Side-chain swaps in a nanobody against Clostridium nitrogen regulatory protein P-II

The site on nitrogen regulatory protein P-II from Clostridium poses a mixed chemical problem. A helix presents acidic and hydrophobic side chains close together, while a neighboring strand offers backbone groups for hydrogen bonding. All structures and outcomes here are computed, so each change in binding is predicted rather than measured.

Target sequence: MELLVTILEENENIEDIMLEFTKLGIKGSTIIDSQGMANILSECEEFNLFSSLKLLMNDGRAQKKTILTVLKSDMVDSAIKAIKSVVKDLDAPGGGIIFTVPVGRVEGIPL

Starting nanobody: QVQLVESGGGLVQAGGSLRLSCAASGFTFSTAVNAWYRQAPGKQRELVAAIRTSGSLKYADFVKGRFTISRGNAKNTVYLQMNSLSVEDTAVYYCATIIKLGGGFYLHYWGQGTQVTVSS

Modelled complex:
């Protein structure tokens, strides 16, 4: 079992990724909101110079999404291909990151 | 407990129409993603149509305007209106939903499927 971690730099079509995961038989994911360093600095009142950065990031994509999916190792390549089919510029600068972490034991979530 | 039950499948002549229904039980799906998939014999399962939580629609290219996905108002029912059917539409059709639970968890549920057979 592996934990597939997908960090998207902008609000991507999360639901379209989840539709692709459903097609593959993936039964569940966790999606959390996350922030990059630039977004955190733009909200720090001690550094007013970041106010213009906040304006640039407030076009509706100010926060990142992190998708956590537990799946069998033989499903990882298919899941990555599915994500890339929805997110066209993942490999471009500022796109996103996908990686896996080994998982030893899973309890409570139907797989 | 979430259950999805499809109905409305059956035998239809080419050029005909069917309306598939998917009834959900256990809770209201006003914020869920709802979708129809199909699997023909010997083929991989494929997306047919979806309603996103925003209400925006997604259709597979092969639909070509022939099918319409819709959601019953506040009811837990999703429909697939299928018009101008051809033999190539013969498949088991599955209802699916992606439900947001608390704490950022999303779960994917499937129905058991309903057979659609289009005769020439």
């Amino acid at each position: 079992m592996e934990l597939l971690v997908t960090i998207l730099e902008e609000n991507e079509n999360i639901e379209d990724i989840m539709l692709e995961f459903t097609k593959l038989g993936i039964k569940g994911s966790t999606i959390i909101d996350s922030q990059g360093m630039a977004n955190i600095l733009s909200e720090c009142e001690e550094f007013n110079l970041f106010s213009s950065l906040k304006l640039l990031m407030n076009d509706g994509r100010a926060q990142k999404k992190t998708i956590l999916t537990v799946l069998k190792s033989d499903m990882v390549d298919s899941a990555i291909k599915a994500i890339k089919s929805v997110v066209k510029d993942l490999d471009a600068p500022g796109g996103g990151i996908i990686f896996t972490v080994p998982v030893g034991r899973v309890e409570g979530i139907p797989l | 407990q979430v259950q999805l039950v499809e109905s409305g499948g059956g035998l239809v002549q080419a050029g005909g129409s069917l309306r598939l229904s998917c009834a959900a039980s256990g809770f209201t799906f006003s914020t869920a993603v709802n979708a129809w998939y199909r699997q023909a014999p010997g083929k991989q399962r494929e997306l047919v149509a979806a309603i996103r939580t925003s209400g925006s629609l997604k259709y597979a290219d092969f639909v070509k305007g022939r099918f319409t996905i819709s959601r019953g108002n506040a009811k837990n029912t999703v429909y697939l209106q299928m018009n101008s059917l051809s033999v190539e539409d013969t498949a088991v059709y599955y209802c699916a939903t992606i439900i947001k639970l608390g704490g950022g968890f999303y779960l994917h549920y499937w129905g058991q499927g309903t057979q659609v057979t289009v005769s020439s």

Numbering is sequential along each chain, not by an antibody scheme. The starting binder covers target helix residues E15 to K23, and its CDR3 loop pairs with the backbone of target K27, S29 and I31. Every swap is in the binder, and each trial is compared with the working design, the best variant so far.

Trial 1 swaps K to Y at position 58 and H to M at position 108, and ranks far lower. Binder K58 in CDR2 only grazes target D16 and L19, whereas H108 in CDR3 lies against target M18, F21, T22, K27 and G28 and hydrogen bonds to T22. The variant has no reliable pose, and neither swap can be singled out.

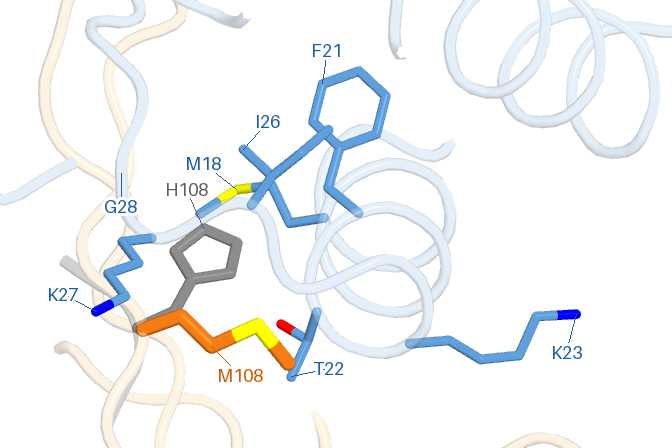
H (gray) to M (orange) at position 108, overlaid on the earlier pose, with target residues including M18, F21 and T22 in blue. The close-ups each come from a single predicted structure, whose polar contacts are dashed; the text goes by what most predictions agree on, which may be fewer bonds.

In trial 2, H to A at position 108 is computed to be favorable and enters the working design. Alanine gives up most of histidine's contacts but keeps the packing against target T22 and the backbone hydrogen bond with target K27. Fitting the polar ring here may cost more than its contacts return.

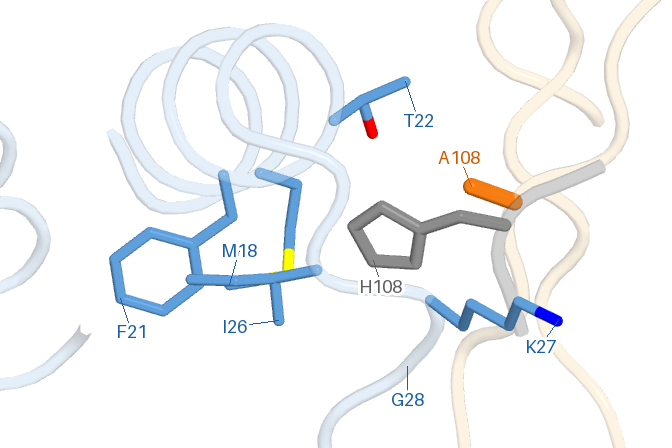
H to A at position 108, near target M18, T22 and K27.

Trial 3 combines A to V at position 50, L to V at position 107 and A to V at position 108, and ranks far lower. Beforehand, binder A50 and A108 rest on target L19 and T22, respectively, and binder L107 skims target K27 and G28. Branched valines may crowd the alanine sites, but no dependable pose is available to check this.

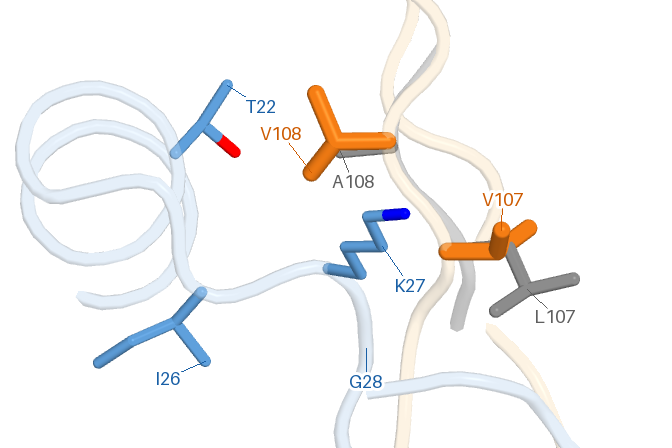
A to V at position 108 and L to V at position 107, overlaid on the earlier pose near target T22, K27 and G28.

Trial 4, T to Y at position 53, is computed to be strongly unfavorable. This CDR2 threonine sits against target E15 and hydrogen bonds to it through both backbone and side chain. Tyrosine's hydroxyl probably lies too far out to substitute, though the variant cannot be placed with confidence.

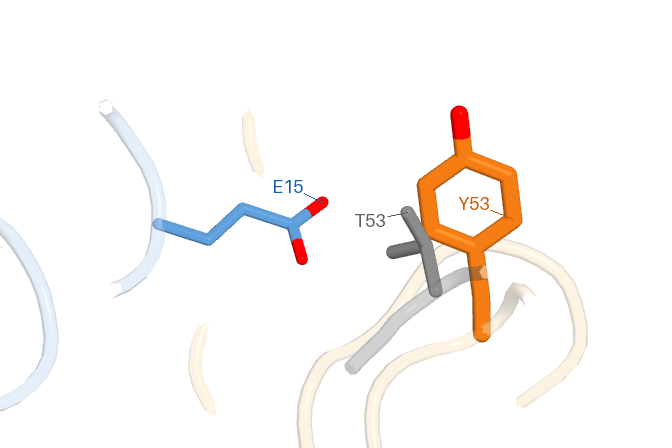
T to Y at position 53, overlaid on the earlier pose beside target E15.

Trial 5 pairs F to L at position 105 with A to F at position 108; it ranks about the same and is not kept. Binder F108 adds contacts with target M18, F21, I26 and G28, and binder W110 reaches target K23. Meanwhile, leucine largely loses the packing of binder F105 against target S29, T30 and I109. Gains and losses may cancel.

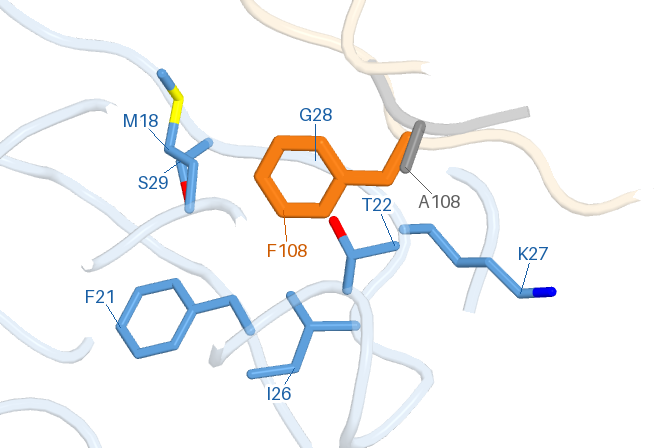
A to F at position 108, among target M18, F21, T22 and I26.

With I to F at position 98, trial 6 ranks far lower. The CDR3 isoleucine meets the hydrophobic target residues M18 and L19. A rigid ring may be too bulky there, although the variant's position on the target is uncertain.

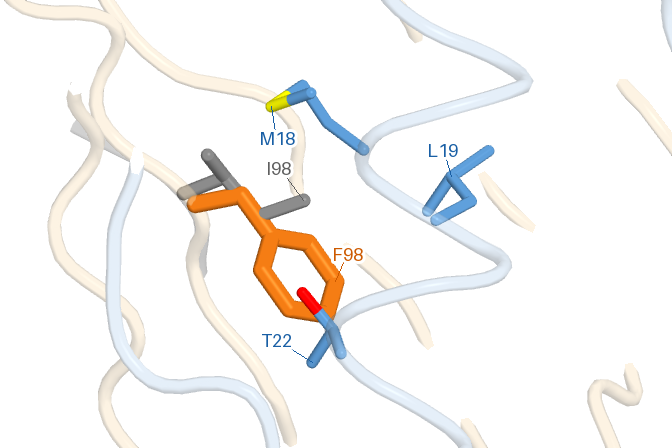
I to F at position 98, overlaid on the earlier pose near target M18, L19 and T22.

Trial 7 swaps R to S at position 52 and F to V at position 105, a pair computed to be strongly unfavorable. Serine cannot reproduce the CDR2 arginine's salt bridge to target D16, and valine offers less surface to target S29, T30 and I109. No trustworthy pose emerges, and either loss could contribute.

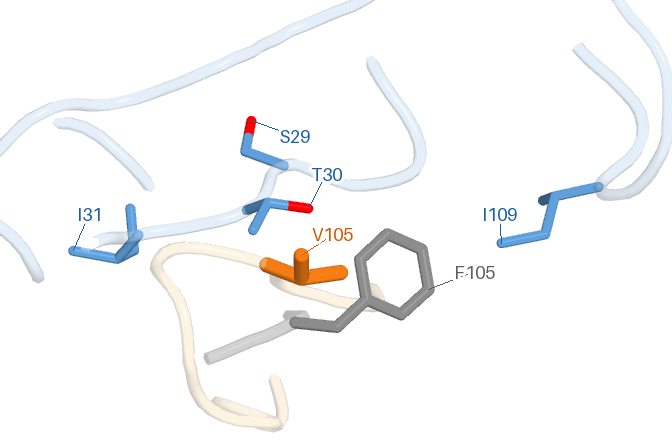
F to V at position 105, overlaid on the earlier pose near target S29, T30 and I109.

In trial 8, R to F at position 52 and G to V at position 104 leave the ranking essentially unchanged and are not kept. Phenylalanine trades the salt bridge for packing against target E15, D16 and L19, which may compensate. Binder V104 retains glycine's backbone hydrogen bond with target I31.

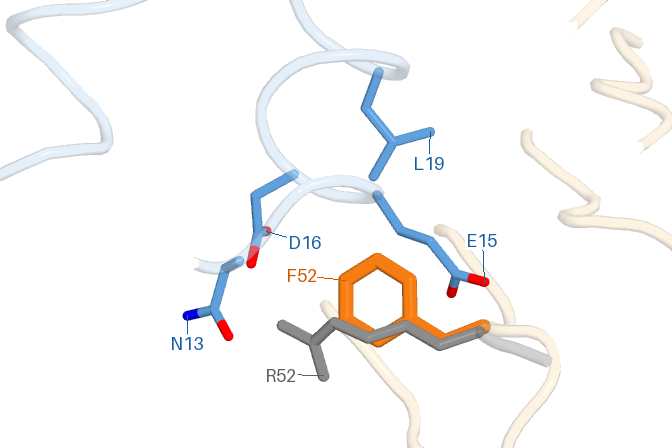
R to F at position 52, beside target E15, D16 and L19.

Trial 9, V to E at position 33 with K to L at position 58, ranks far lower. In the working design, V33 in CDR1 touches target E15 and L19, and binder K58 now forms a salt bridge with target D16. Adding negative charge and removing positive charge beside this acidic patch plausibly causes repulsion, but the variant has no reliable pose.

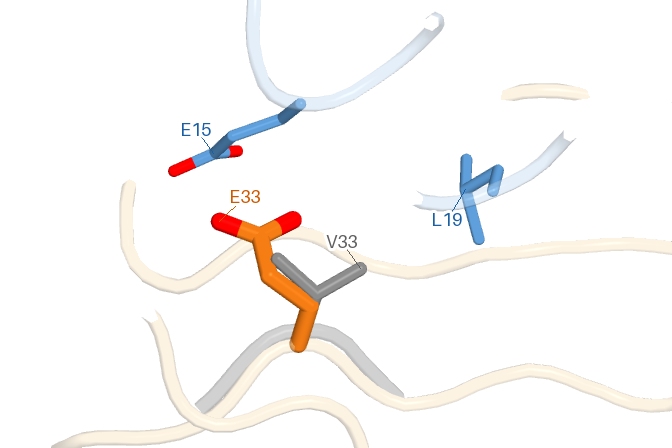
V to E at position 33, overlaid on the earlier pose near target E15 and L19.

Trial 10 tests A to F at position 108 alone, and it is computed to be strongly unfavorable. Alanine's compact fit against target T22 gives way to an uncertain placement. The same ring is tolerated alongside binder L105 in trial 5, so its effect appears to depend on the rest of the loop.

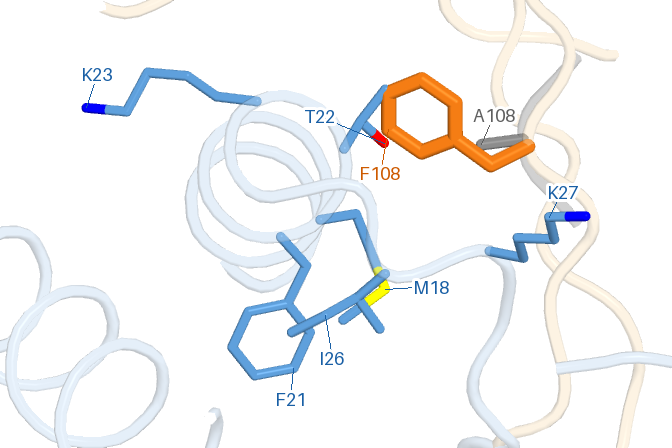
A to F at position 108, overlaid on the earlier pose near target F21, T22 and K27.

Combining L to Y at position 101 with A to F at position 108, trial 11 ranks far lower. Binder L101 has no persistent target contact, and the variant's contacts cannot be assigned confidently. The result resembles that of binder F108 alone, with no rescue by the tyrosine.

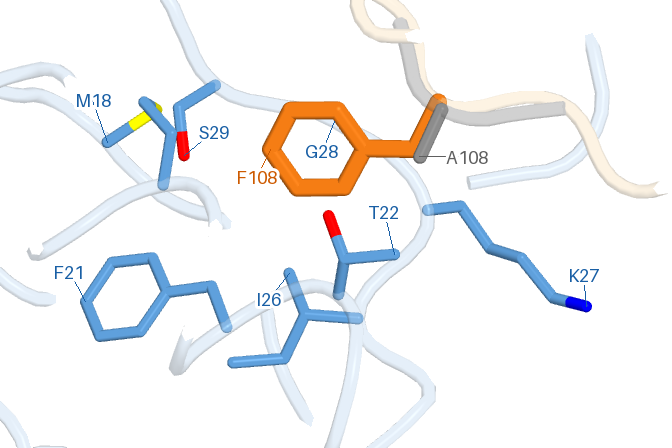
A to F at position 108, with target M18, F21, T22 and K27.

Trial 12 swaps R to Y at position 52 and F to L at position 105, and ranks higher; both are carried forward. In place of the salt bridge, tyrosine lies against target E15 and D16 and hydrogen bonds to D16. Leucine only brushes the target residues that phenylalanine covered, S29, T30 and I109. A ring with a hydrogen bond donor may suit the acidic patch, but the swaps are not separated.

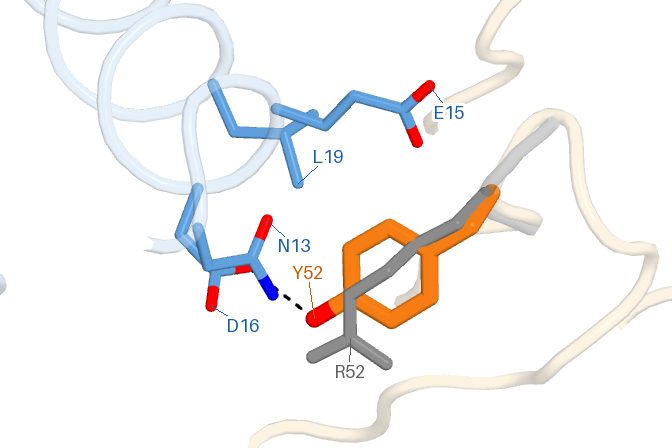
R to Y at position 52, beside target E15, D16 and L19.

G to P at position 102, in trial 13, ranks about level and is not adopted. Neither residue makes lasting contact with the target, and this part of CDR3 seems to tolerate a stiffer backbone.

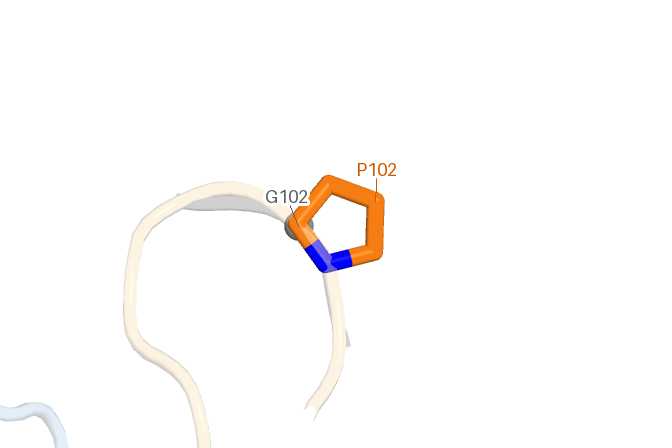
G to P at position 102, with no target residue near enough to draw.

Trial 14 swaps V to P at position 33, Y to W at position 52 and I to V at position 98, and is computed to be strongly unfavorable. The original residues together cover target E15, D16, M18, L19 and T22. Proline restricts the backbone, tryptophan lacks the hydroxyl and valine has less reach. Without a credible pose, their effects remain unresolved.

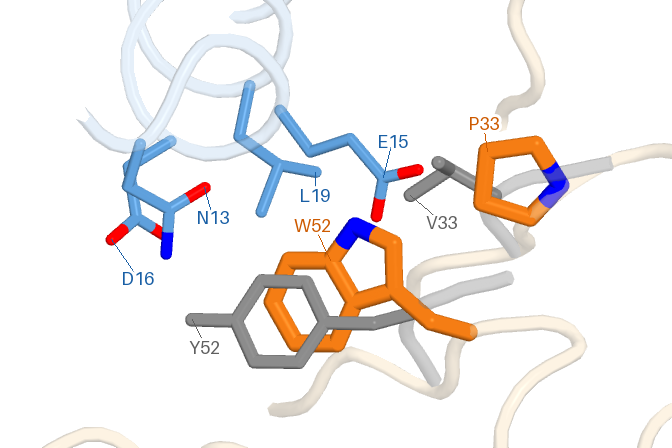
Y to W at position 52 and V to P at position 33, overlaid on the earlier pose near target E15, D16 and L19.

In trial 15, F to V at position 29, Y to R at position 52 and L to Y at position 101 together rank higher, and all enter the working design. Arginine restores the salt bridge to target D16, while binder I98 loses a contact with target T22. Binder positions 29 and 101 have no stable target contact before or after, so the contacts do not readily explain the gain.

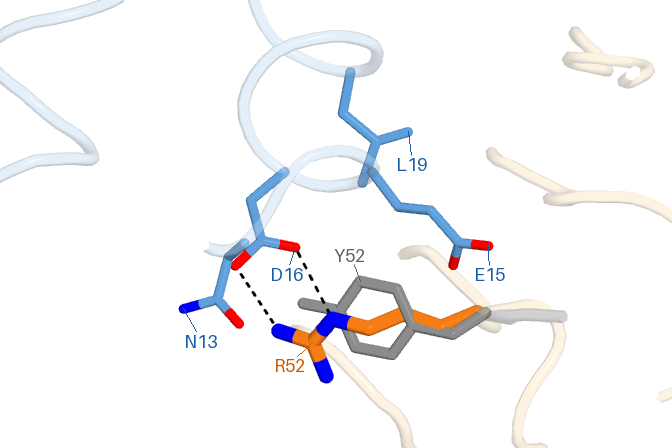
Y to R at position 52, beside target E15, D16 and L19.

Trial 16, K to V at position 58, ranks far lower. Here lysine only grazes target D16 and L19; valine grazes D16 alone, and the binder shifts on the target. Such light contacts hardly account for the drop, though positive charge near the acidic patch may matter.

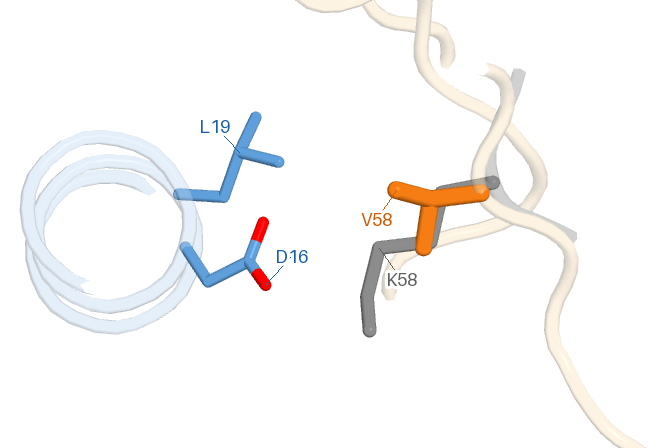
K to V at position 58, near target D16 and L19.

Trial 17 applies I to F at position 98 to the current working design, and the swap is computed to be strongly unfavorable. The ring keeps target M18 and L19 and adds T22, and binder L47 gains contact with target L19. However, binder Y106 loses its packing against target M18, suggesting that the extra bulk disturbs a neighbor's fit.

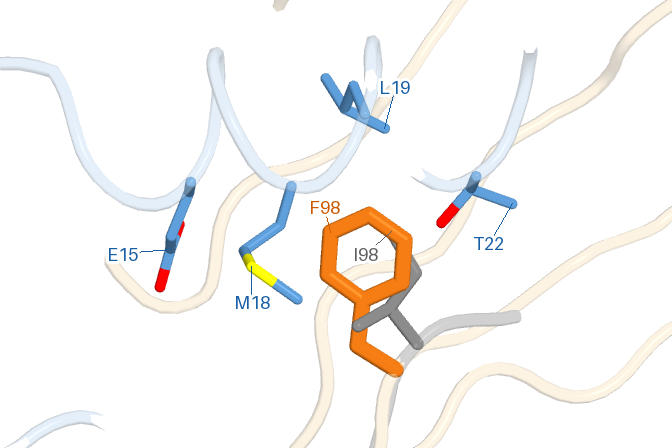
I to F at position 98, among target M18, L19 and T22.

With Y to L at position 106, trial 18 ranks lower. Leucine retains both the packing against target M18 and I31 and the backbone hydrogen bond with target S29. The unchanged partners leave the drop unexplained, although a broad ring may cover them better.

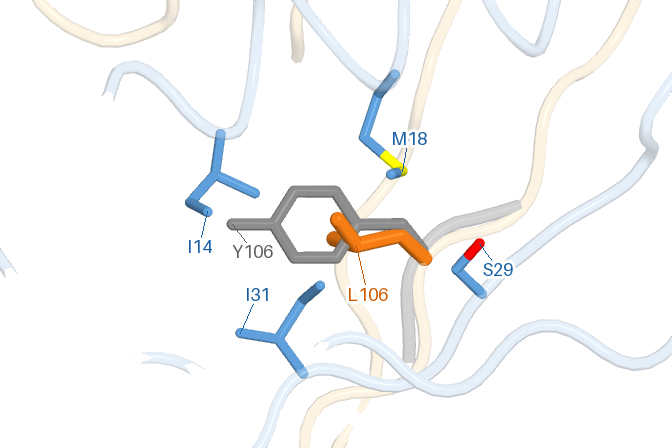
Y to L at position 106, near target M18, S29 and I31.

The best design overall comes from trial 15 and ranks far higher than the start, with moderate confidence in its predicted interface. It carries F to V at position 29, L to Y at position 101, F to L at position 105 and H to A at position 108. Only the last of these is tested alone.

Final sequence: QVQLVESGGGLVQAGGSLRLSCAASGFTVSTAVNAWYRQAPGKQRELVAAIRTSGSLKYADFVKGRFTISRGNAKNTVYLQMNSLSVEDTAVYYCATIIKYGGGLYLAYWGQGTQVTVSS

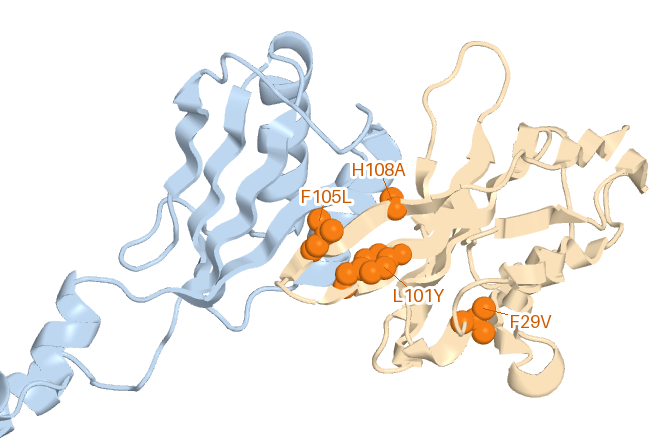
The final complex, with the target pale blue, the binder pale orange and side chains that differ from the start as orange spheres.

At the acidic target residues E15 and D16, the predictions favor a binder with a small hydrogen bonding threonine at position 53, lysine at 58, and arginine or tyrosine at 52. Over target M18 and L19, they favor modest aliphatic side chains, as in binder V33, A50 and I98, though only position 98 is varied alone. Binder framework residues Y37 and W110 cover target T22 and remain untested.

Along the strand, the favored binder pairs its backbone through positions 104, 106 and 108, with tyrosine preferred over leucine at 106 and alanine over histidine at 108. The predictions argue against tyrosine at 53, valine at 58, phenylalanine at 98 and, in most settings tried, phenylalanine at 108. Less directly, they also disfavor added negative charge facing the acidic patch. They appear to reward side chains that fit with their neighbors more than those that simply touch more of the target.